# A minibinder for a bacterial GCN5-related N-acetyltransferase

The starting design, a 92-residue minibinder, lays its strands against a bacterial GCN5-related N-acetyltransferase. Its nonpolar side chains meet the target's helical surface, its charged ones pair with acids at the rim, and a loop after its sixth strand reaches the target's sheet. All structures and binding effects here are computed, and none has been tested experimentally.

Target sequence: MQVTLDAITVDNYEAVCDLDVSEAQQDFVAGNTWSLVQAAFHPGYQTRAIQADGELVGFFMWVPETPQRISIWRFMVDQRWQGRGIGRRALELALAQIRDTPGLAEIEICYNPHNPVAGAFYGSFGFVETGMDDDGEDMLAVLPVTPPK

Starting design: MKVYRIWMARLYITKDGIPAVRVEALVYIDEDGEPYVDEDELKKFPPGIYAAAVRTEDNVYLLEYRVKDGDVKSKKYKLKKSRRLEFLELEE

A model of the two together, with the target as the first chain:
């Protein structure tokens, strides 16, 4: 299965808005429509469609919070496509693109601490939990970026 | 029943991308304390995808609407708290 990260365009943005997670996950994942609104008002926000064998299956948004930190604010795979290794491959691709950022020291992600698989999943990429966010709702985790050389 | 003025965003298409514009709307709070935009009012809006983020004391709601051909399709997400959702602010 070939996984790619692609631009969100006039041809796919409605389909991106239609992607869904399971009802159980909807408490953890906001819909993609608002993320596209946020990106429309913030030129530095980065969005990607996730495709698997040419099918639209998911979405990323990451944000340059400082010159040294990029935070992944949104990452989802549509319910119909979960459990197939797409999420792991998509995150590998996203981290590769984010690491190309000059001067970057770390990549952050957040997840609901009650999500039973998220901690182990992100930990397997080297993310280290740093504590709960200011609202006390999400666990924050950071992946250090090794400087070149 | 409480009514508030908010900014919604309308996504639309240009040759250069998918920009958004702010659109003023009224948000109503129903008997259960949940926000909504009146769909009869939305039917009069230009066709498109519309979204709003509304904060209550304990929750954040994302309201999503599609307006087409005099019809409105809606979806609502109820989140415990704002998770990097950023609310639209009025430009003055």
């Amino acid at each position: 299965m070939q996984v790619t990260l692609d631009a969100i365009t006039v041809d796919n943005y409605e389909a991106v808005c239609d992607l869904d997670v399971s009802e159980a996950q909807q408490d953890f994942v906001a819909g993609n429509t608002w993320s596209l609104v946020q990106a429309a008002f913030h030129p530095g926000y980065q969005t990607r469609a996730i495709q698997a064998d040419g099918e639209l299956v998911g979405f990323f948004m990451w944000v340059p919070e400082t010159p040294q930190r990029i935070s992944i604010w949104r990452f989802m795979v549509d319910q119909r496509w979960q459990g197939r290794g797409i999420g792991r491959r998509a995150l590998e691709l996203a981290l590769a693109q984010i690491r190309d950022t000059p001067g970057l020291a770390e990549i952050e992600i957040c997840y609901n601490p009650h999500n039973p698989v998220a901690g182990a999943f992100y930990g397997s990429f080297g993310f280290v939990e740093t504590g709960m966010d200011d609202d006390g709702e999400d666990m924050l985790a950071v992946l250090p970026v090794t400087p070149p050389k | 029943m409480k009514v508030y003025r908010i900014w919604m965003a309308r996504l639309y298409i240009t040759k250069d991308g998918i920009p958004a514009v702010r659109v003023e709307a009224l948000v109503y709070i129903d008997e259960d304390g949940e926000p909504y935009v009146d769909e009869d009012e939305l039917k009069k809006f230009p066709p498109g995808i519309y979204a709003a983020a509304v904060r209550t004391e304990d929750n954040v709601y994302l309201l999503e609407y599609r307006v087409k051909d005099g019809d409105v399709k809606s979806k609502k997400y109820k989140l415990k708290k704002s998770r990097r959702l950023e609310f639209l602010e009025l430009e003055e």

Each variant is built on, and compared with, the working design, meaning the best so far. Residues belong to the binder unless assigned to the target.

## The loop after strand 6

Ala51 to Ser with Lys81 to Arg improves the modelled interface. Ser51, in strand 4, keeps the contact with target Trp34. In the loop, Lys81 only grazes the target, whereas Arg81 hydrogen-bonds to the backbone of target Glu137 and forms a salt bridge with target Asp138. Arginine's broad charged tip plausibly suits this acidic patch, though neither replacement is tested alone. Both enter the working design.

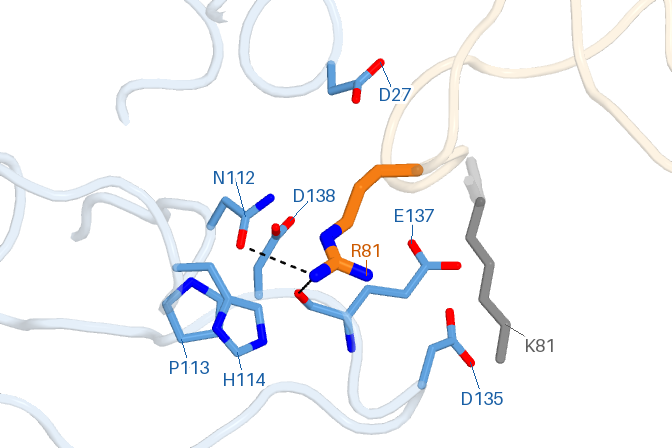
Lys81 to Arg near target Glu137 and Asp138, with the old side chain gray, the new one orange and target residues blue. In every panel, a dashed line is a polar contact in that particular model; the description keeps to bonds found in a majority of the models.

Pro19 to Ala, Tyr77 to Leu, Arg83 to Glu and Glu86 to Tyr make a poorer predicted binder. The pose shifts, and Leu77 cannot keep the tyrosine's hydrogen bond to target Asp20. Glu83 gives up a salt bridge with target Asp133, which it would tend to repel, while Tyr86 loses hydrogen bonds to target Gln38, His42 and Tyr45.

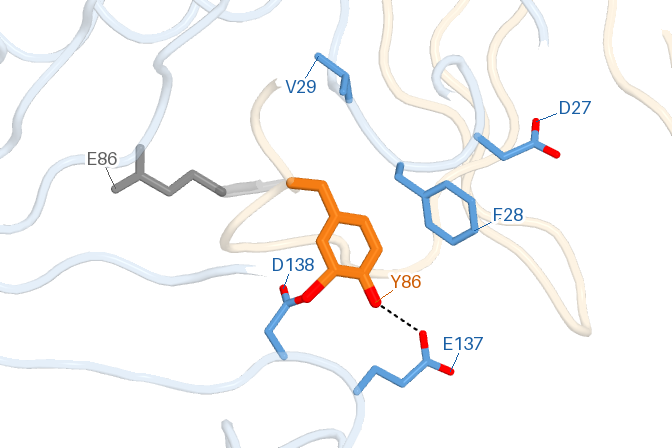
Glu86 to Tyr, with the old binder laid onto the new pose, near target Asp27, Phe28 and Glu137.

With Ala53 to Pro, Ser82 to Ala, Arg84 to His and Glu86 to Pro, computed binding goes down. His84 trades salt bridges with target Glu65 and Glu108 for a hydrogen bond to target Trp73. Pro86 cannot make the glutamate's hydrogen bonds, and backbone bonds from residues 82 and 85 disappear, suggesting a disturbed loop.

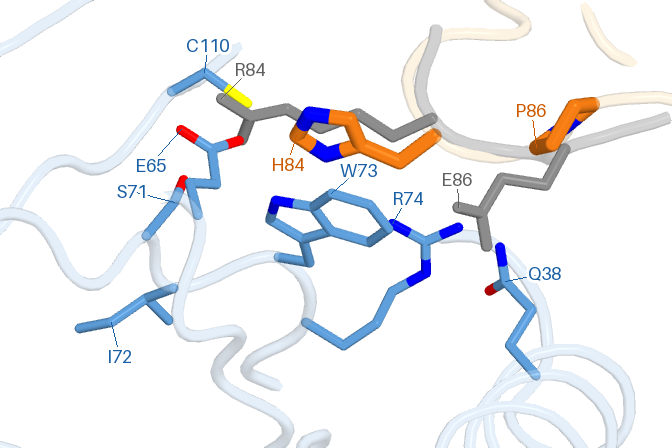
Arg84 to His and Glu86 to Pro near target Gln38, Trp73 and Arg74.

## The helical face and acidic rim

The variant combining Ala20 to Leu, Arg22 to His and Leu90 to Ile ranks lower. In strand 2, Leu20 adds contact with target Ala40 and His22 settles against target Phe41; residue 90 still makes no lasting contact. However, Ile18 and Ile49 both leave target Tyr13, so gains at one spot may come at another's expense.

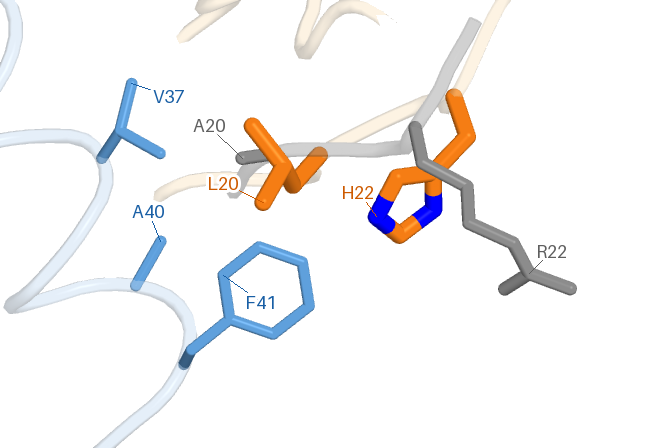
Ala20 to Leu and Arg22 to His beside target Val37, Ala40 and Phe41.

Ile49 to Ala, Arg66 to Gln, Arg83 to Tyr and Leu85 to Thr are together predicted to bind much more weakly. The variant has no reliable placement, so its contacts cannot be read. It shrinks the side chain covering target Tyr13, Glu14 and Cys17 and removes the charges paired with target Asp18 and Asp133, any of which could matter.

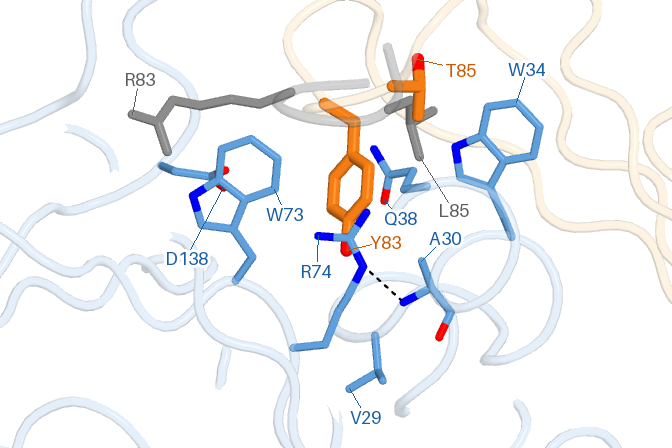
Arg83 to Tyr and Leu85 to Thr near target Trp34, Arg74 and Asp138.

After Tyr77 to Glu, Ser82 to Asn and Leu85 to Lys, the modelled interface deteriorates sharply. Glu77 bonds to the backbone of target Gly31 but loses target Asp20, a like charge. Asn82 drops the backbone bond to target Glu137. Lys85 loses those to target Trp34 and Gln38, and its charge may sit badly near target Arg74.

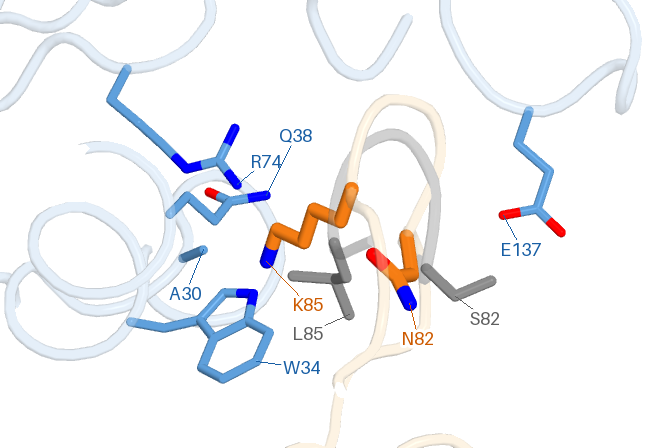
Leu85 to Lys and Ser82 to Asn near target Trp34, Arg74 and Glu137.

Computed binding goes down with Ile13 to Met, Ala20 to Ser, Glu64 to Ser and Arg66 to Lys. Met13 extends to target Ile8 and Thr9, Ser20 bonds to the backbone of target Ala40, and Ser64 keeps its bond to target Thr33. Lys66 still pairs with target Asp18 but loses the backbone of target Glu14, and Ile18 lets go of target Thr9 and Tyr13. These mixed changes point to no single cause.

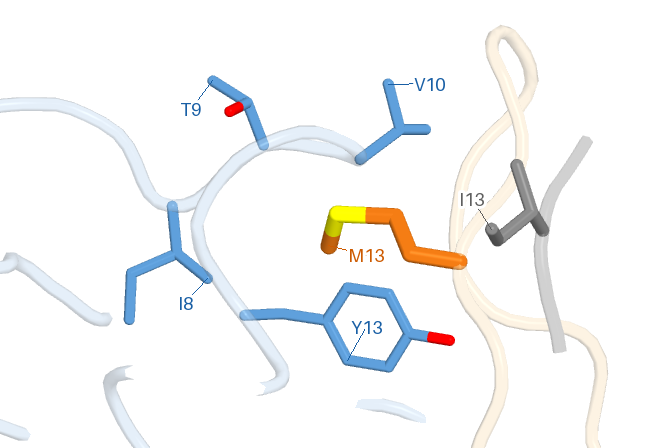
Ile13 to Met beside target Ile8, Thr9, Val10 and Tyr13.

Tyr12 to Phe, Ile13 to Lys and Tyr77 to Arg make a better predicted binder. Phe12 only brushes the target, and Lys13 retains contact with target Val10 and Tyr13. Arg77 turns the hydrogen bond with target Asp20 into a salt bridge and bonds to the backbone of target Val29. That charge match is a likely contributor, consistent with the poorer Leu77 and Glu77 variants. All three join the working design.

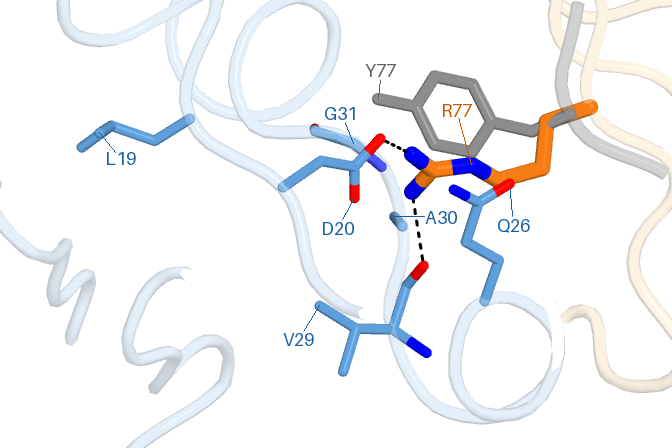
Tyr77 to Arg near target Asp20, Gln26 and Val29.

The variant with Ile49 to Leu, Ala52 to Leu, Thr56 to Val and Arg84 to His ranks higher. Leu49 regains target Tyr13, while residues 52 and 56 hardly engage the target. His84 gives up the salt bridge with target Glu108 but hydrogen-bonds to target Trp73 and preserves backbone bonds to target Gln38 and Arg74. Arg66 also gains a salt bridge with target Glu14. His84 appeared earlier in a poorer variant, so its effect cannot be separated from its companions'. All four are carried forward.

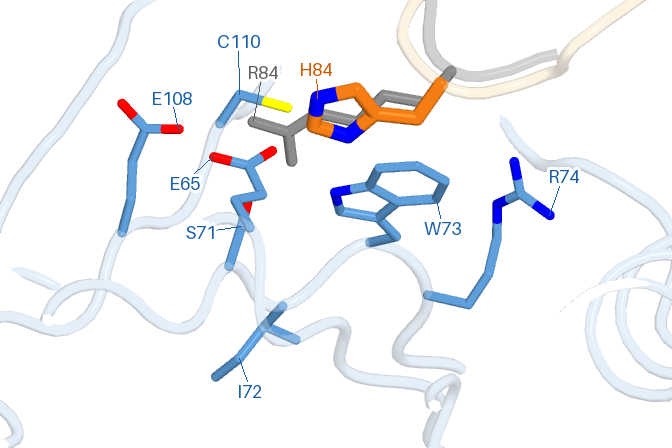
Arg84 to His near target Ser71, Trp73, Arg74 and Glu108.

## The strands and loop together

Leu11 to Ile, Leu62 to Phe and Arg83 to Tyr send computed binding down steeply. Ile11 adds target Val37, but Phe62, in strand 5, loses target Ala30, and Ser51 leaves target Trp34. Tyr83 stays against target Cys110 and Leu140 yet cannot form the salt bridge with target Asp133, suggesting that filling the space is not enough.

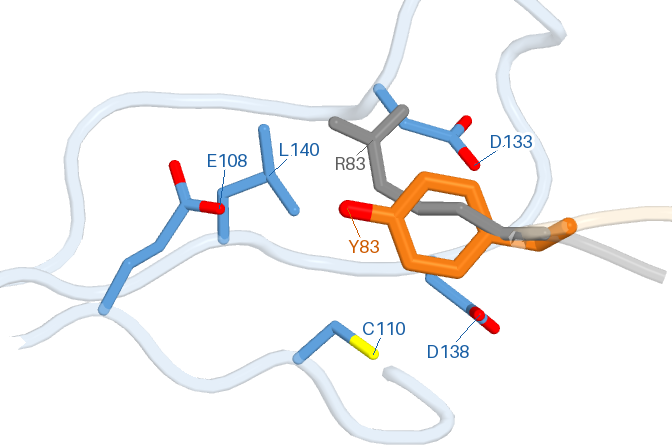
Arg83 to Tyr near target Cys110, Asp133, Asp138 and Leu140.

Arg66 to Glu, Lys75 to Tyr, Lys78 to Gln and Arg81 to Gln give a far poorer predicted binder. No dependable pose emerges. Residues 66, 75 and 81 can no longer form their salt bridges with target Glu14, Asp18, Asp20 and Asp138, so lost charge complementarity is a reasonable explanation.

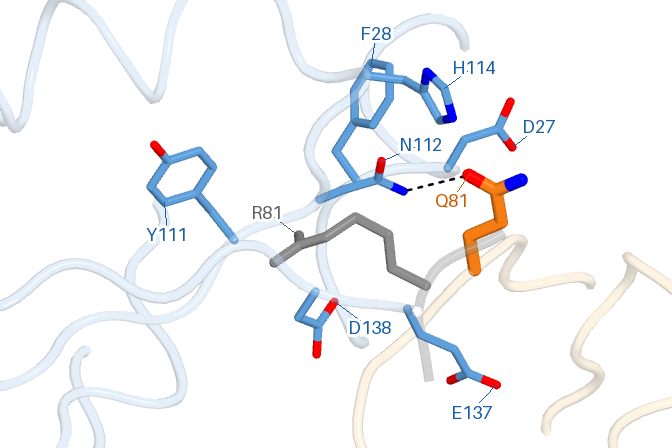
Arg81 to Gln near target Phe28, Tyr111 and Asp138.

With Leu11 to Asn, Ala20 to Met and His84 to Leu, the design ranks much lower. Its placement is uncertain, leaving only the old contacts as a guide. Asn11 is polar where leucine lay against target Tyr13 and Leu36, Met20 adds bulk by target Phe41, and leucine's side chain at 84 cannot hydrogen-bond to target Trp73.

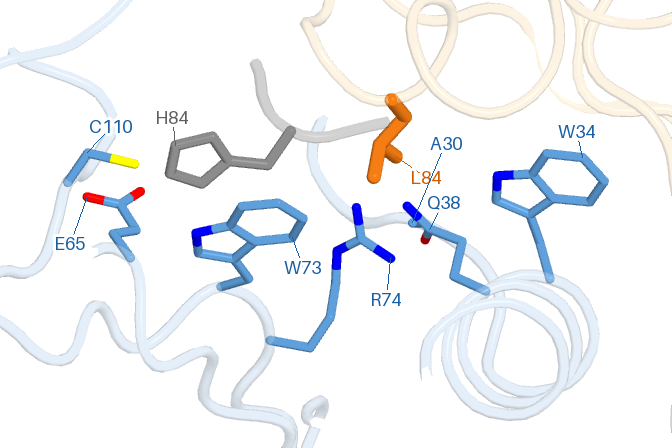
His84 to Leu, with the variant laid onto the earlier design's pose, near target Gln38, Trp73 and Arg74.

The modelled interface deteriorates markedly with Lys13 to Thr, Ala20 to Met and Arg83 to Tyr. Thr13 still bonds to target Tyr13 and Met20 reaches target Ala40, but Leu11 slips off target Tyr13 and Leu36. Tyr83 gains a backbone bond to target Arg74 while again forfeiting the salt bridge with target Asp133.

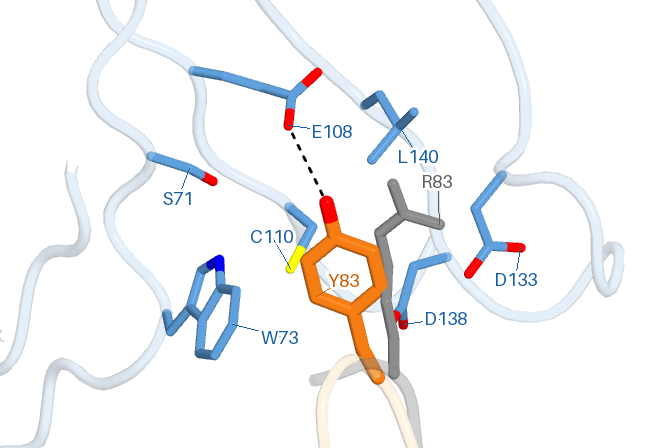
Arg83 to Tyr near target Trp73, Cys110, Asp133 and Leu140.

The variant carrying Leu62 to Phe, Lys75 to Arg and Leu85 to Phe is predicted to bind far more weakly. Phe62 keeps both of leucine's partners this time, and Arg75 retains target Asp20. Phe85 lies against target Ala30 and Arg74 and loses the backbone bonds to target Trp34 and Gln38. Lys80 also releases target Asp27, so the ring may be displacing the loop.

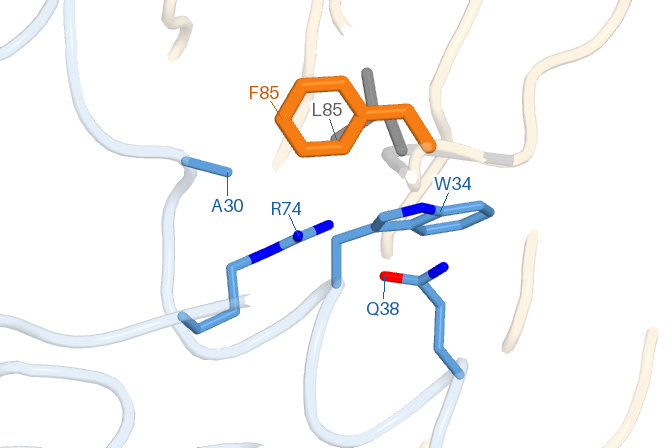
Leu85 to Phe among target Ala30, Trp34, Gln38 and Arg74.

Leu62 to Met, Lys80 to Gln and Glu86 to Gln yield a poorer predicted binder. Gln80 preserves the contacts with target Asp27 and Phe28, but Met62 loses target Ala30. Despite its similar shape, Gln86 keeps none of the hydrogen bonds to target Gln38, His42 and Tyr45, suggesting that this site prefers a carboxylate.

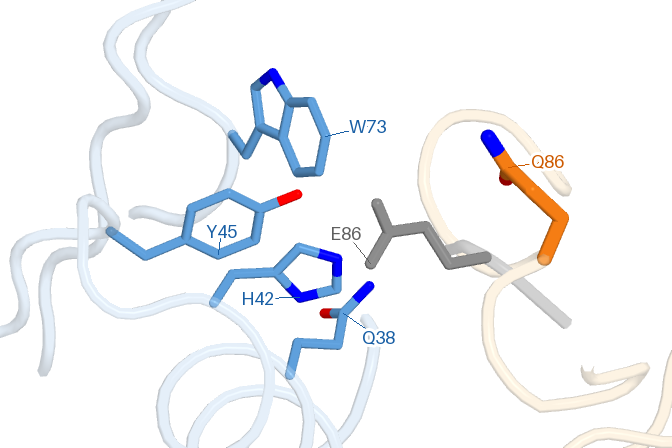
Glu86 to Gln near target Gln38, His42, Tyr45 and Trp73.

## The final complex

The best design carries Phe12, Lys13, Leu49, Ser51, Leu52, Val56, Arg77, Arg81 and His84. It ranks far higher than the start, and its interface is modelled with confidence.

Final design: MKVYRIWMARLFKTKDGIPAVRVEALVYIDEDGEPYVDEDELKKFPPGLYSLAVRVEDNVYLLEYRVKDGDVKSKKRKLKRSRHLEFLELEE

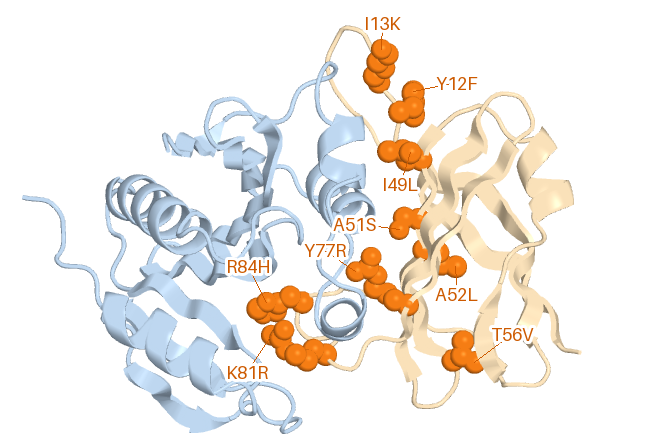
The whole final complex, with the target pale blue, the binder pale orange and side chains that differ from the start as orange spheres.

## What this target wants

The predictions favor positive side chains facing the target's acids: Arg66 at target Glu14 and Asp18, Lys75 and Arg77 at target Asp20, Arg81 at target Asp138, and Arg83 at target Asp133. On the helical face, they favor leucines at 11, 49 and 62, with small residues at 20, 51 and 53 against target Phe41 and Trp34.

In the loop, the models favor Ser82, His84 and Leu85, whose backbones hydrogen-bond to the target, and Glu86 at target Gln38, His42 and Tyr45. They disfavor removing or reversing those charges, enlarging residue 20, and putting aromatic rings at 62, 83 or 85. Because every variant combines replacements, these preferences are inferences from patterns across them.